# Reading a minibinder's interface with a PA2169 helical bundle

The target is a PA2169 family four-helix-bundle protein from Alteromonas, and the sequence shown may be just one domain of it. The starting design is a minibinder of 91 residues. Every structure and every effect on binding described here is computed rather than measured.

Target: MKKISALIKVLNGGIEFYQEGVEKIKEANLKALFGQMIEEKQEAVASLQGFAVAEQGHTETQNDFGVEIRSMYTKLLGNFTSDMAHTYIEQLEEVEDKVLQSIDDALEVKQPTRCATELRRIRTRMQQCHDQMKWFKTESEKRRLSPALSRTS

Starting design: MSEPMRITPESLAALERAERLADEIERRGSDDPDDLYELFSVAFFAYKLAGLDDTDDLRAHIAELTASGVSPRDVILRIARALIARAKAAQ

This is the structural model for those sequences.
């Protein structure tokens, strides 16, 4: 097994980033969406830890450094906007792209059959996560344009 | 337990890249969000490679600049340069 620990780090970073988003945003429907993303990624991490032990001798509990950078950048952007929902959706959609790329990187390596099967299952779930976040990003962009075009301001 | 700080080829390369990006963005007057994210990313990467984790006084500085009406682009550029300077001082 190779690149399983790297994938888990991206998933762990994503979980923590979504958890921070839940604390920062106000919209109940988006909190529920972020909760779904957290649950999907926690299940994926749990299913991969046995392979991480085979790869490196221990479970993987650290976060991907690139995801941590993006989390810090999102906090910086928060100083310039009152629309925290848009800010988090936009940045977390980028994290979803990185999740899919990390799965694809792992699938490019010849893996044991059980590991490759699990990676393909997880990829299907993470593709759904990505598509949902992309939809909400698009909807968030529409709402920003609509308030900007308001006749009552 | 954090790893001991060391000068590495990676640390030096990250610092050099961050400085070049900051100089280019400033020279061109760019406010492209992708350029600003890349600058922050490389600057913060260099900062973390230098073994630094403390950003409390930078946060206070961000709040001061924002309250003074400094543009988001200029705040990001100044913060990136501060991260670079701290990483260099830690070398």
């Amino acid at each position: 097994m190779k690149k399983i620990s790297a994938l888990i780090k991206v998933l762990n970073g994503g979980i923590e980033f979504y958890q921070e988003g839940v604390e920062k945003i106000k919209e109940a429907n988006l909190k529920a969406l972020f909760g779904q993303m957290i649950e999907e990624k926690q299940e994926a991490v749990a299913s991969l830890q046995g392979f991480a032990v085979a790869e490196q001798g221990h479970t993987e509990t650290q976060n991907d450094f690139g995801v941590e950078i993006r989390s810090m950048y999102t906090k910086l952007l928060g100083n310039f906007t009152s629309d925290m929902a848009h800010t988090y959706i936009e940045q977390l959609e980028e994290v979803e792209d990185k999740v899919l790329q990390s799965i694809d990187d792992a699938l490019e390596v010849k893996q044991p059959t059980r590991c490759a099967t699990e990676l393909r299952r997880i990829r299907t779930r993470m593709q759904q996560c990505h598509d949902q976040m992309k939809w909400f990003k698009t909807e968030s962009e529409k709402r920003r344009l609509s308030p900007a075009l308001s006749r009552t301001s | 337990m954090s790893e001991p700080m060391r000068i590495t080829p990676e640390s030096l390369a990250a610092l050099e890249r961050a400085e070049r990006l900051a100089d280019e963005i400033e020279r061109r007057g760019s406010d492209d969000p992708d350029d600003l994210y890349e600058l922050f990313s490389v600057a913060f990467f260099a900062y973390k490679l230098a073994g630094l984790d403390d950003t409390d006084d930078l946060r206070a500085h961000i709040a001061e600049l924002t309250a003074s009406g400094v543009s988001p682009r200029d705040v990001i550029l100044r913060i990136a340069r501060a991260l670079i300077a701290r990483a260099k001082a830690a070398q």

The binder sits against a helical, largely hydrophobic stretch of the target running from F65 to F80. On the binder's helix 2, Y37 lies against target R70 and Y73 and forms a hydrogen bond with R70. Binder F40 nestles among target I69, M72, Y73 and L76, binder F44 meets I69 and M72, and binder F45 and K48 rest against target F65.

On helix 3, binder R59 is near target K75, and binder I62 touches L76 and N79. From helix 4, binder P72, V75 and I76 gather around target F80, with I76 also reaching L76.

## 1. I76T

Introduced into this binder, I76T is a predicted setback for binding. The binder's isoleucine lies against target L76 and F80, and with threonine there the complex no longer has a reliable modelled arrangement. Threonine keeps the branched shape but is smaller and carries a hydroxyl, which probably suits these oily neighbours poorly.

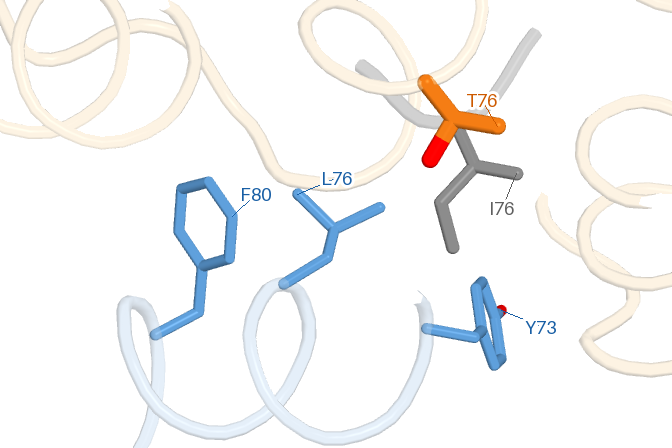
The I76T replacement near target Y73, L76 and F80, with the old side chain gray, the new one orange and the target's residues blue. Here and below, any dashes link polar atoms that lie close in one sampled model; the description keeps to bonds found in a majority of the models.

## 2. F44L/I76F

The F44L/I76F mutant is expected to bind the target less avidly than the best design so far, still the starting design. Binder F44 originally touches target I69 and M72, and binder I76 touches L76 and F80. The variant cannot be placed with any certainty. Both new residues are hydrophobic, so shape may be the difficulty, though neither replacement can be singled out.

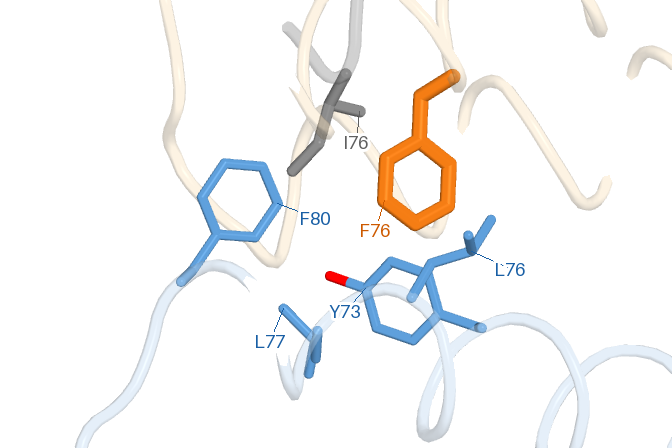
The I76F replacement beside target Y73, L76, L77 and F80.

## 3. F40A/K48P

Following F40A/K48P, predicted binding is reduced, and the variant's position on the target becomes uncertain. Alanine removes the ring that fills the space among target I69, M72, Y73 and L76. Proline takes away the lysine chain next to target F65 and may also distort helix 2. Either could account for the loss.

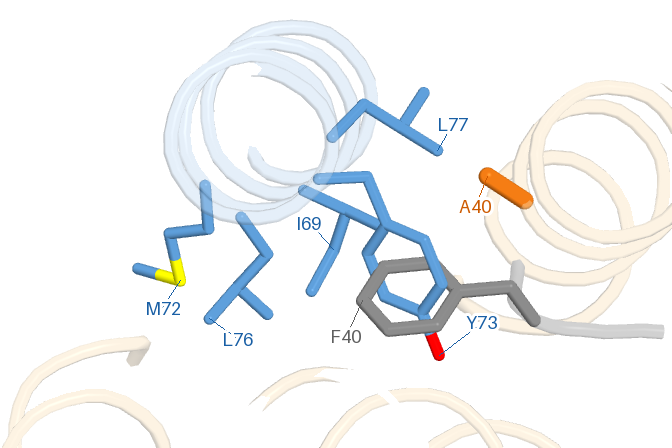
The F40A replacement among target I69, M72, Y73, L76 and L77.

## 4. R59M

As a result of R59M, predicted affinity increases. The binder's arginine holds a positive charge close to target K75, which is also positive. Methionine is neutral and lies against that lysine instead, while binder T66 gains a contact with target F80. Relief of charge repulsion is the likely explanation. R59M is carried forward.

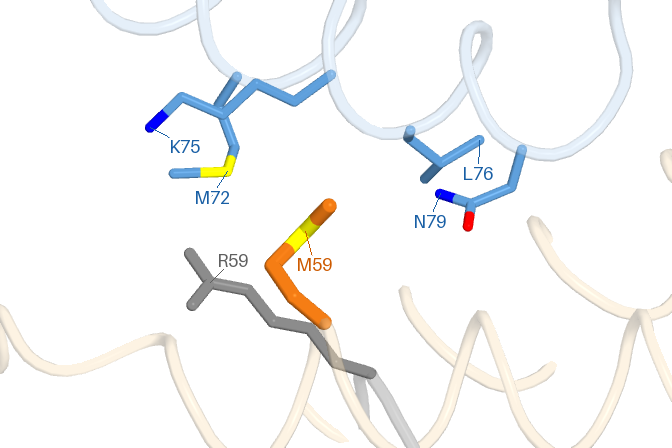
The R59M replacement with target M72, K75, L76 and N79.

## 5. V70G/P72Q

Our model suggests that V70G/P72Q enhances recognition of the target. Binder V70, in a loop, has no consistent contact, while the glycine just grazes target F80. Glutamine at binder position 72 stays against F80, as the proline did.

The larger changes lie elsewhere. Binder T66 and I79 now reach target L76, while binder T55, M59 and I62 lose their contacts with target M72, K75 and L76, respectively. A more flexible backbone may let the helices settle differently, but the credit belongs to the pair. Both replacements are kept.

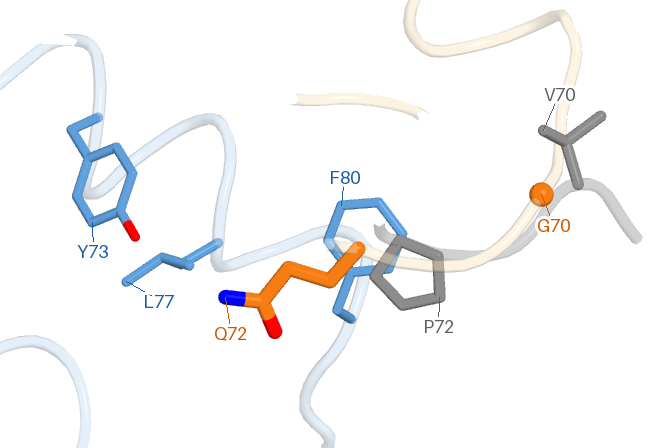
The P72Q and V70G replacements near target Y73, L77 and F80.

## 6. F40R/Q72P

If the binder takes on F40R/Q72P, its engagement with the target will likely be severely impaired. No dependable binding arrangement emerges. Arginine brings a charge to where binder F40 meets target I69, M72, Y73 and L76, and the proline undoes the recent change beside target F80. Since earlier designs dock with that proline, the arginine is the stronger suspect, although it is not tested alone.

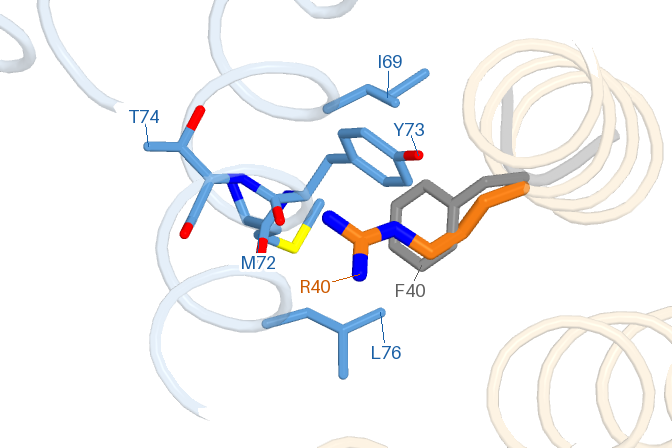
The F40R replacement, with the variant laid onto the earlier design's pose beside target I69, M72, Y73, T74 and L76.

## 7. F44I/V75T

In the modelled complex, F44I/V75T is an improvement for binding. Phenylalanine at binder position 44 touches target I69 and M72, whereas isoleucine touches F65 and I69. Binder L58 now takes up contact with M72, and the new T75 keeps the valine's contact with target F80.

The smaller side chain at 44 may make room for helix 3 to approach M72, but its contribution cannot be separated from that of V75T. This variant becomes the best design so far.

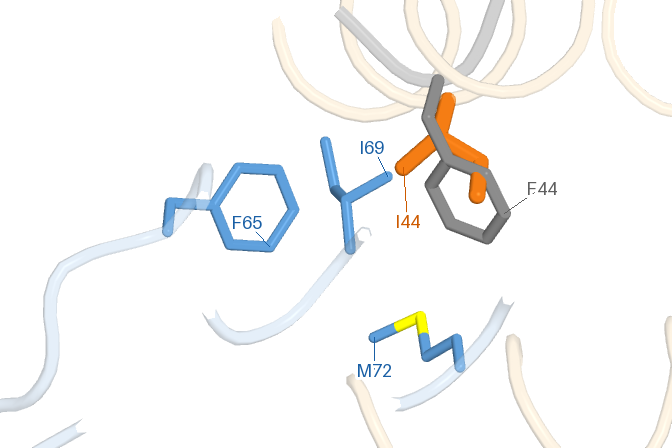
The F44I replacement next to target F65, I69 and M72.

## 8. Y37E

The Y37E mutant should, by prediction, bind less avidly than the best design so far. The binder's tyrosine rests against target R70 and Y73. Glutamate might seem a natural partner for the arginine, but the binder docks differently and E37 ends up against target M72. This suggests that a broad ring is more useful here than an opposite charge.

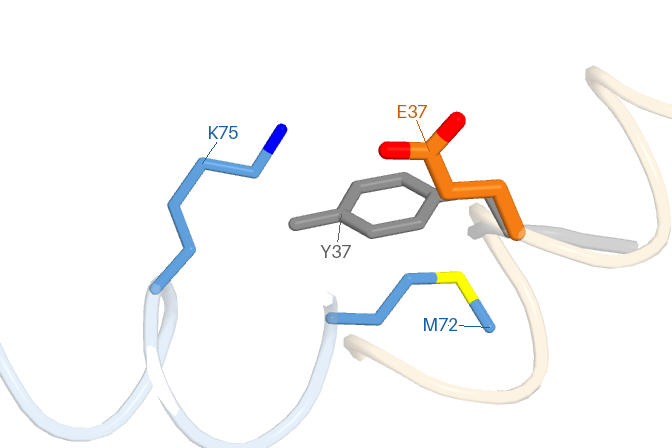
The Y37E replacement near target M72 and K75, with the old binder laid onto the new pose.

## 9. Y37N/F40H

With Y37N/F40H, computed binding is sharply reduced, and the binder has no well-defined place on the target. Asparagine lacks the ring that Y37 lays against target R70 and Y73. Histidine is smaller and more polar than the phenylalanine sitting among target I69, M72, Y73 and L76. Together they probably strip too much nonpolar surface from helix 2.

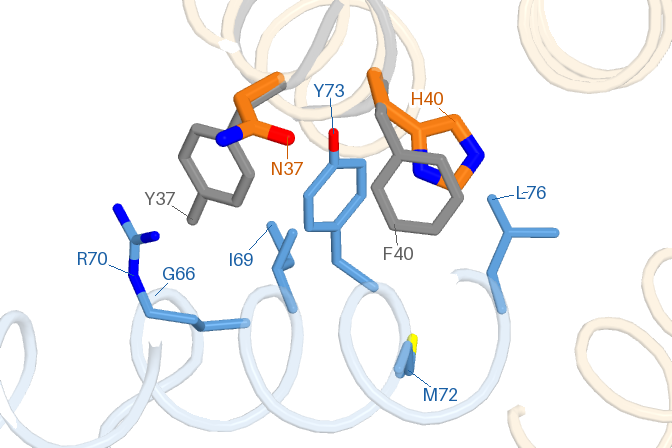
The F40H and Y37N replacements, with the variant laid onto the earlier design's pose beside target G66, I69, R70, M72, Y73 and L76.

## 10. I76W

I76W lowers the predicted affinity. At this stage binder I76 touches only target L76, and tryptophan extends that reach to Y73 and F80. Binder M59 and I62 also gain contact with L76. However, binder T66 and I79 lose it, and binder F45 parts from target F65. The bulky ring seems to make its own contacts at the expense of the surrounding fit.

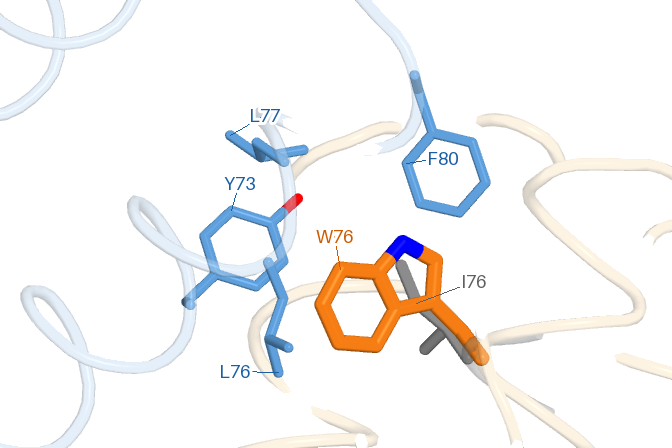
The I76W replacement among target Y73, L76, L77 and F80.

## 11. S41A/I79L

The model suggests that S41A/I79L hinders recognition of the target. Binder position 41 only brushes target I69, whether it is serine or alanine. Binder I79 sits firmly against target L76, but leucine makes only glancing contact, and binder T66 loses L76 too. Looser packing around that target leucine is a plausible cause, though an effect of S41A cannot be excluded.

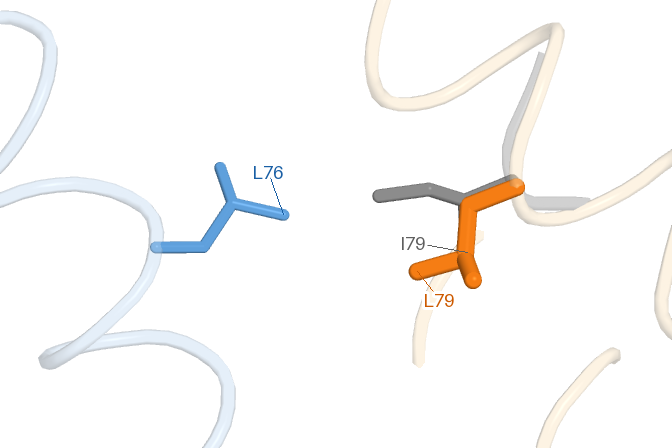
The I79L replacement beside target L76.

## 12. L58K

With L58K in place, engagement with the target is predicted to suffer. Both the binder's leucine and the new lysine lie against target M72, so the contacts alone do not explain the decline. One possibility is the cost of bringing a charged group into a hydrophobic setting.

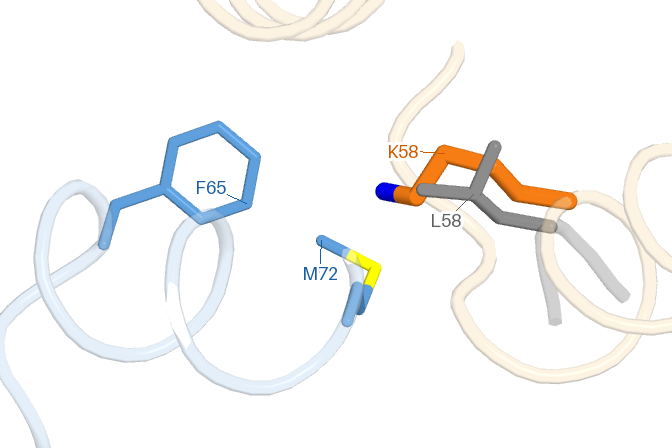
The L58K replacement near target F65 and M72.

## 13. I62D/I76W

Introduced into this binder, I62D/I76W is a large predicted setback. Binder I62 lightly touches target M72, while aspartate makes no lasting contact. The tryptophan spreads from target L76 to Y73, L77 and F80. Binder M59 gains L76 and binder T66 moves from L76 to F80, but binder L58 loses M72 and binder I79 loses L76.

The decline is steeper than with I76W alone, which suggests that the aspartate adds a cost, perhaps by placing a charge close to nonpolar packing.

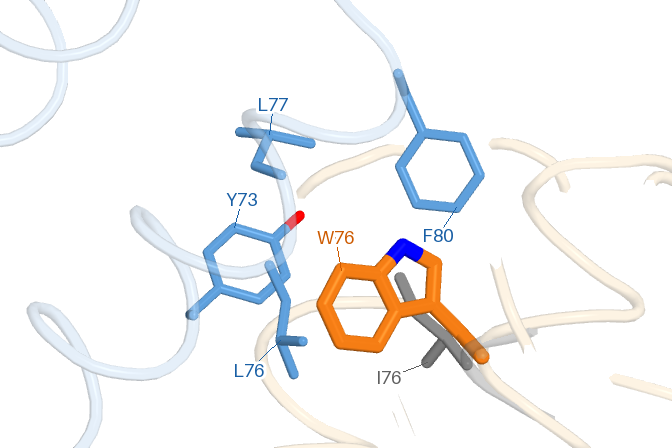
The I76W replacement in this double variant, with target Y73, L76, L77 and F80.

## 14. Y37W/F40Y

The Y37W/F40Y mutant is expected to bind about as well as the best design so far. Binder W37 keeps target R70 and Y73 and adds I69. Binder Y40 preserves the phenylalanine's contacts with target I69, M72, Y73 and L76. Large aromatic rings appear to serve at both positions, but the pair offers no clear gain and is not kept.

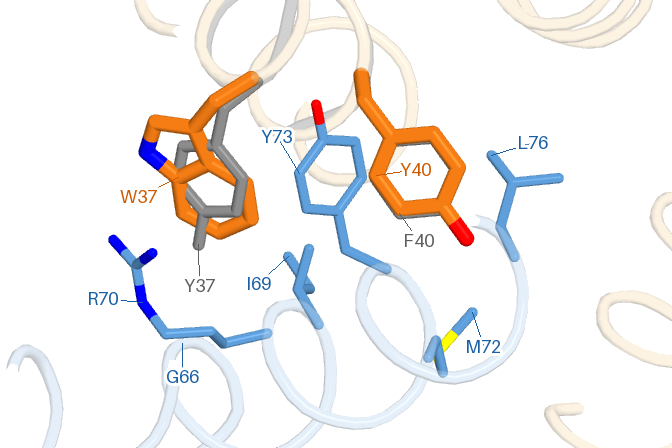
The F40Y and Y37W replacements with target G66, I69, R70, M72, Y73 and L76.

## 15. F45Y

Following F45Y, predicted binding is essentially unaltered. Either ring at binder position 45 rests against target F65 and I69, so the added hydroxyl seems neither to help nor to interfere. The phenylalanine stays.

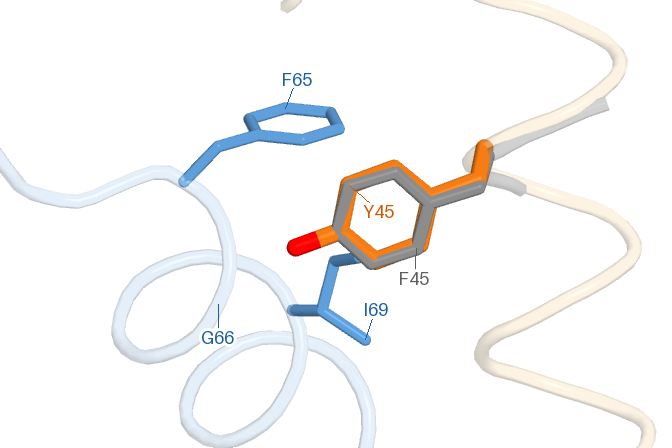
The F45Y replacement beside target F65, G66 and I69.

## 16. T66V

After T66V, computed affinity holds at about the same level. The binder's threonine touches target L76 and N79, while the similarly shaped valine keeps only N79. Neither the hydroxyl nor this particular contact with L76 appears essential. The replacement is not carried forward.

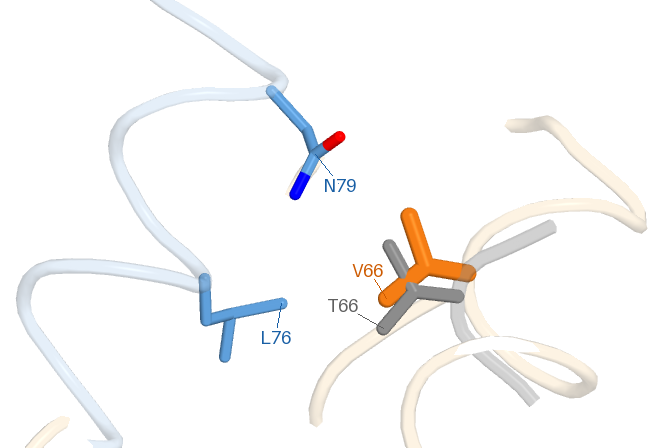
The T66V replacement next to target L76 and N79.

## 17. M59L

Our model suggests that M59L has little effect on recognition of the target. Binder M59 now lies against target M72, and leucine does the same. This fits the idea that the earlier gain came from removing a positive charge near target K75, with no special need for methionine. The design keeps M59.

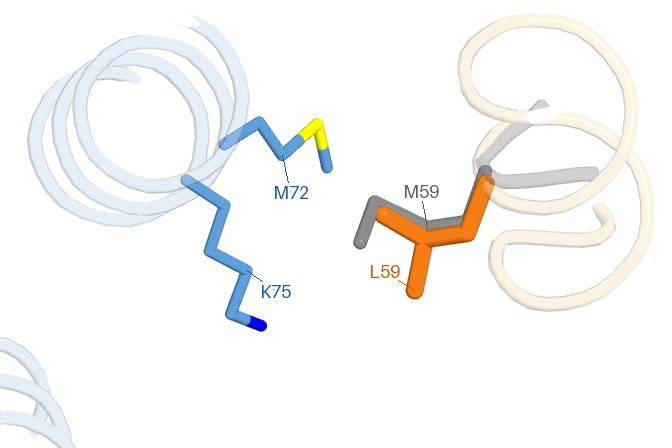
The M59L replacement near target M72 and K75.

## 18. F40V/I44V

If the binder takes on F40V/I44V, its engagement with the target will likely be greatly impaired. Valine at binder position 40 retains target Y73 but gives up I69, M72 and L76. Valine at 44 still touches target F65 and I69, as isoleucine does. The lost contacts point to position 40, where a small hydrophobic residue seems unable to stand in for a ring, although I44V may contribute.

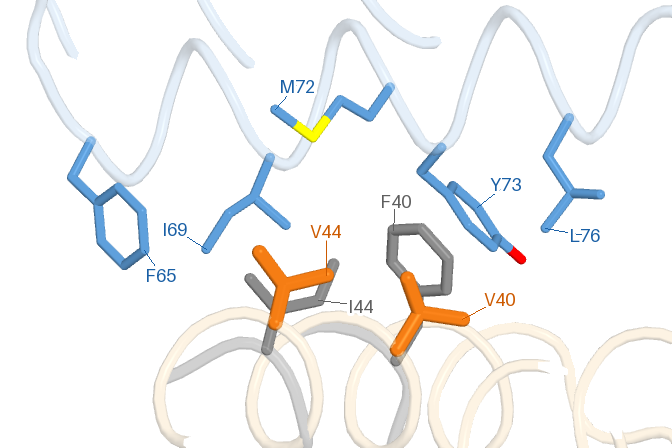
The F40V and I44V replacements among target F65, I69, M72, Y73 and L76.

## What this target wants from a binder

The best design overall is variant 7, which carries F44I/R59M/V70G/P72Q/V75T relative to the start. It is predicted to bind far better than the starting design, and its interface is modelled with confidence.

Final design: MSEPMRITPESLAALERAERLADEIERRGSDDPDDLYELFSVAIFAYKLAGLDDTDDLMAHIAELTASGGSQRDTILRIARALIARAKAAQ

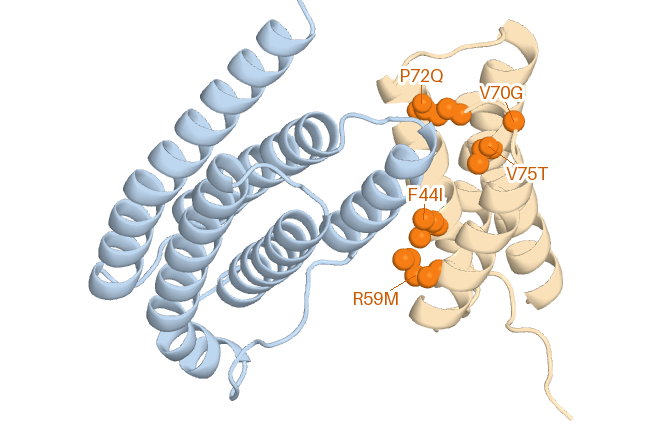
The whole final complex, with the target pale blue, the binder pale orange and the side chains that differ from the start shown as orange spheres.

The predictions favor large aromatic residues at binder positions 37 and 40, the first against target R70 and Y73 and the second among I69, M72, Y73 and L76. Tyrosine with phenylalanine serves, as does tryptophan with tyrosine. Further along helix 2, they favor I44 and either phenylalanine or tyrosine at 45 to cover target F65 and I69, with binder K48 alongside F65.

On helix 3, the favored residues beside target M72 are neutral and hydrophobic: leucine at 58 and methionine or leucine at 59. Position 66, by target N79, accepts threonine or valine. On helix 4, isoleucines at 76 and 79 fit against target L76. Binder Q72 and T75 meet target F80, with G70 in the nearby loop, though these three were only introduced in pairs of replacements.

The predictions argue against a positive charge near target K75, and against charges at binder positions 37, 58 and probably 62. They also disfavor making position 76 either polar or bulky. Every variant with a small, charged or markedly polar residue at 40 fares worse, although each has a second replacement. On this surface, hydrophobic side chains that fit together appear to matter more than the reach of any one of them.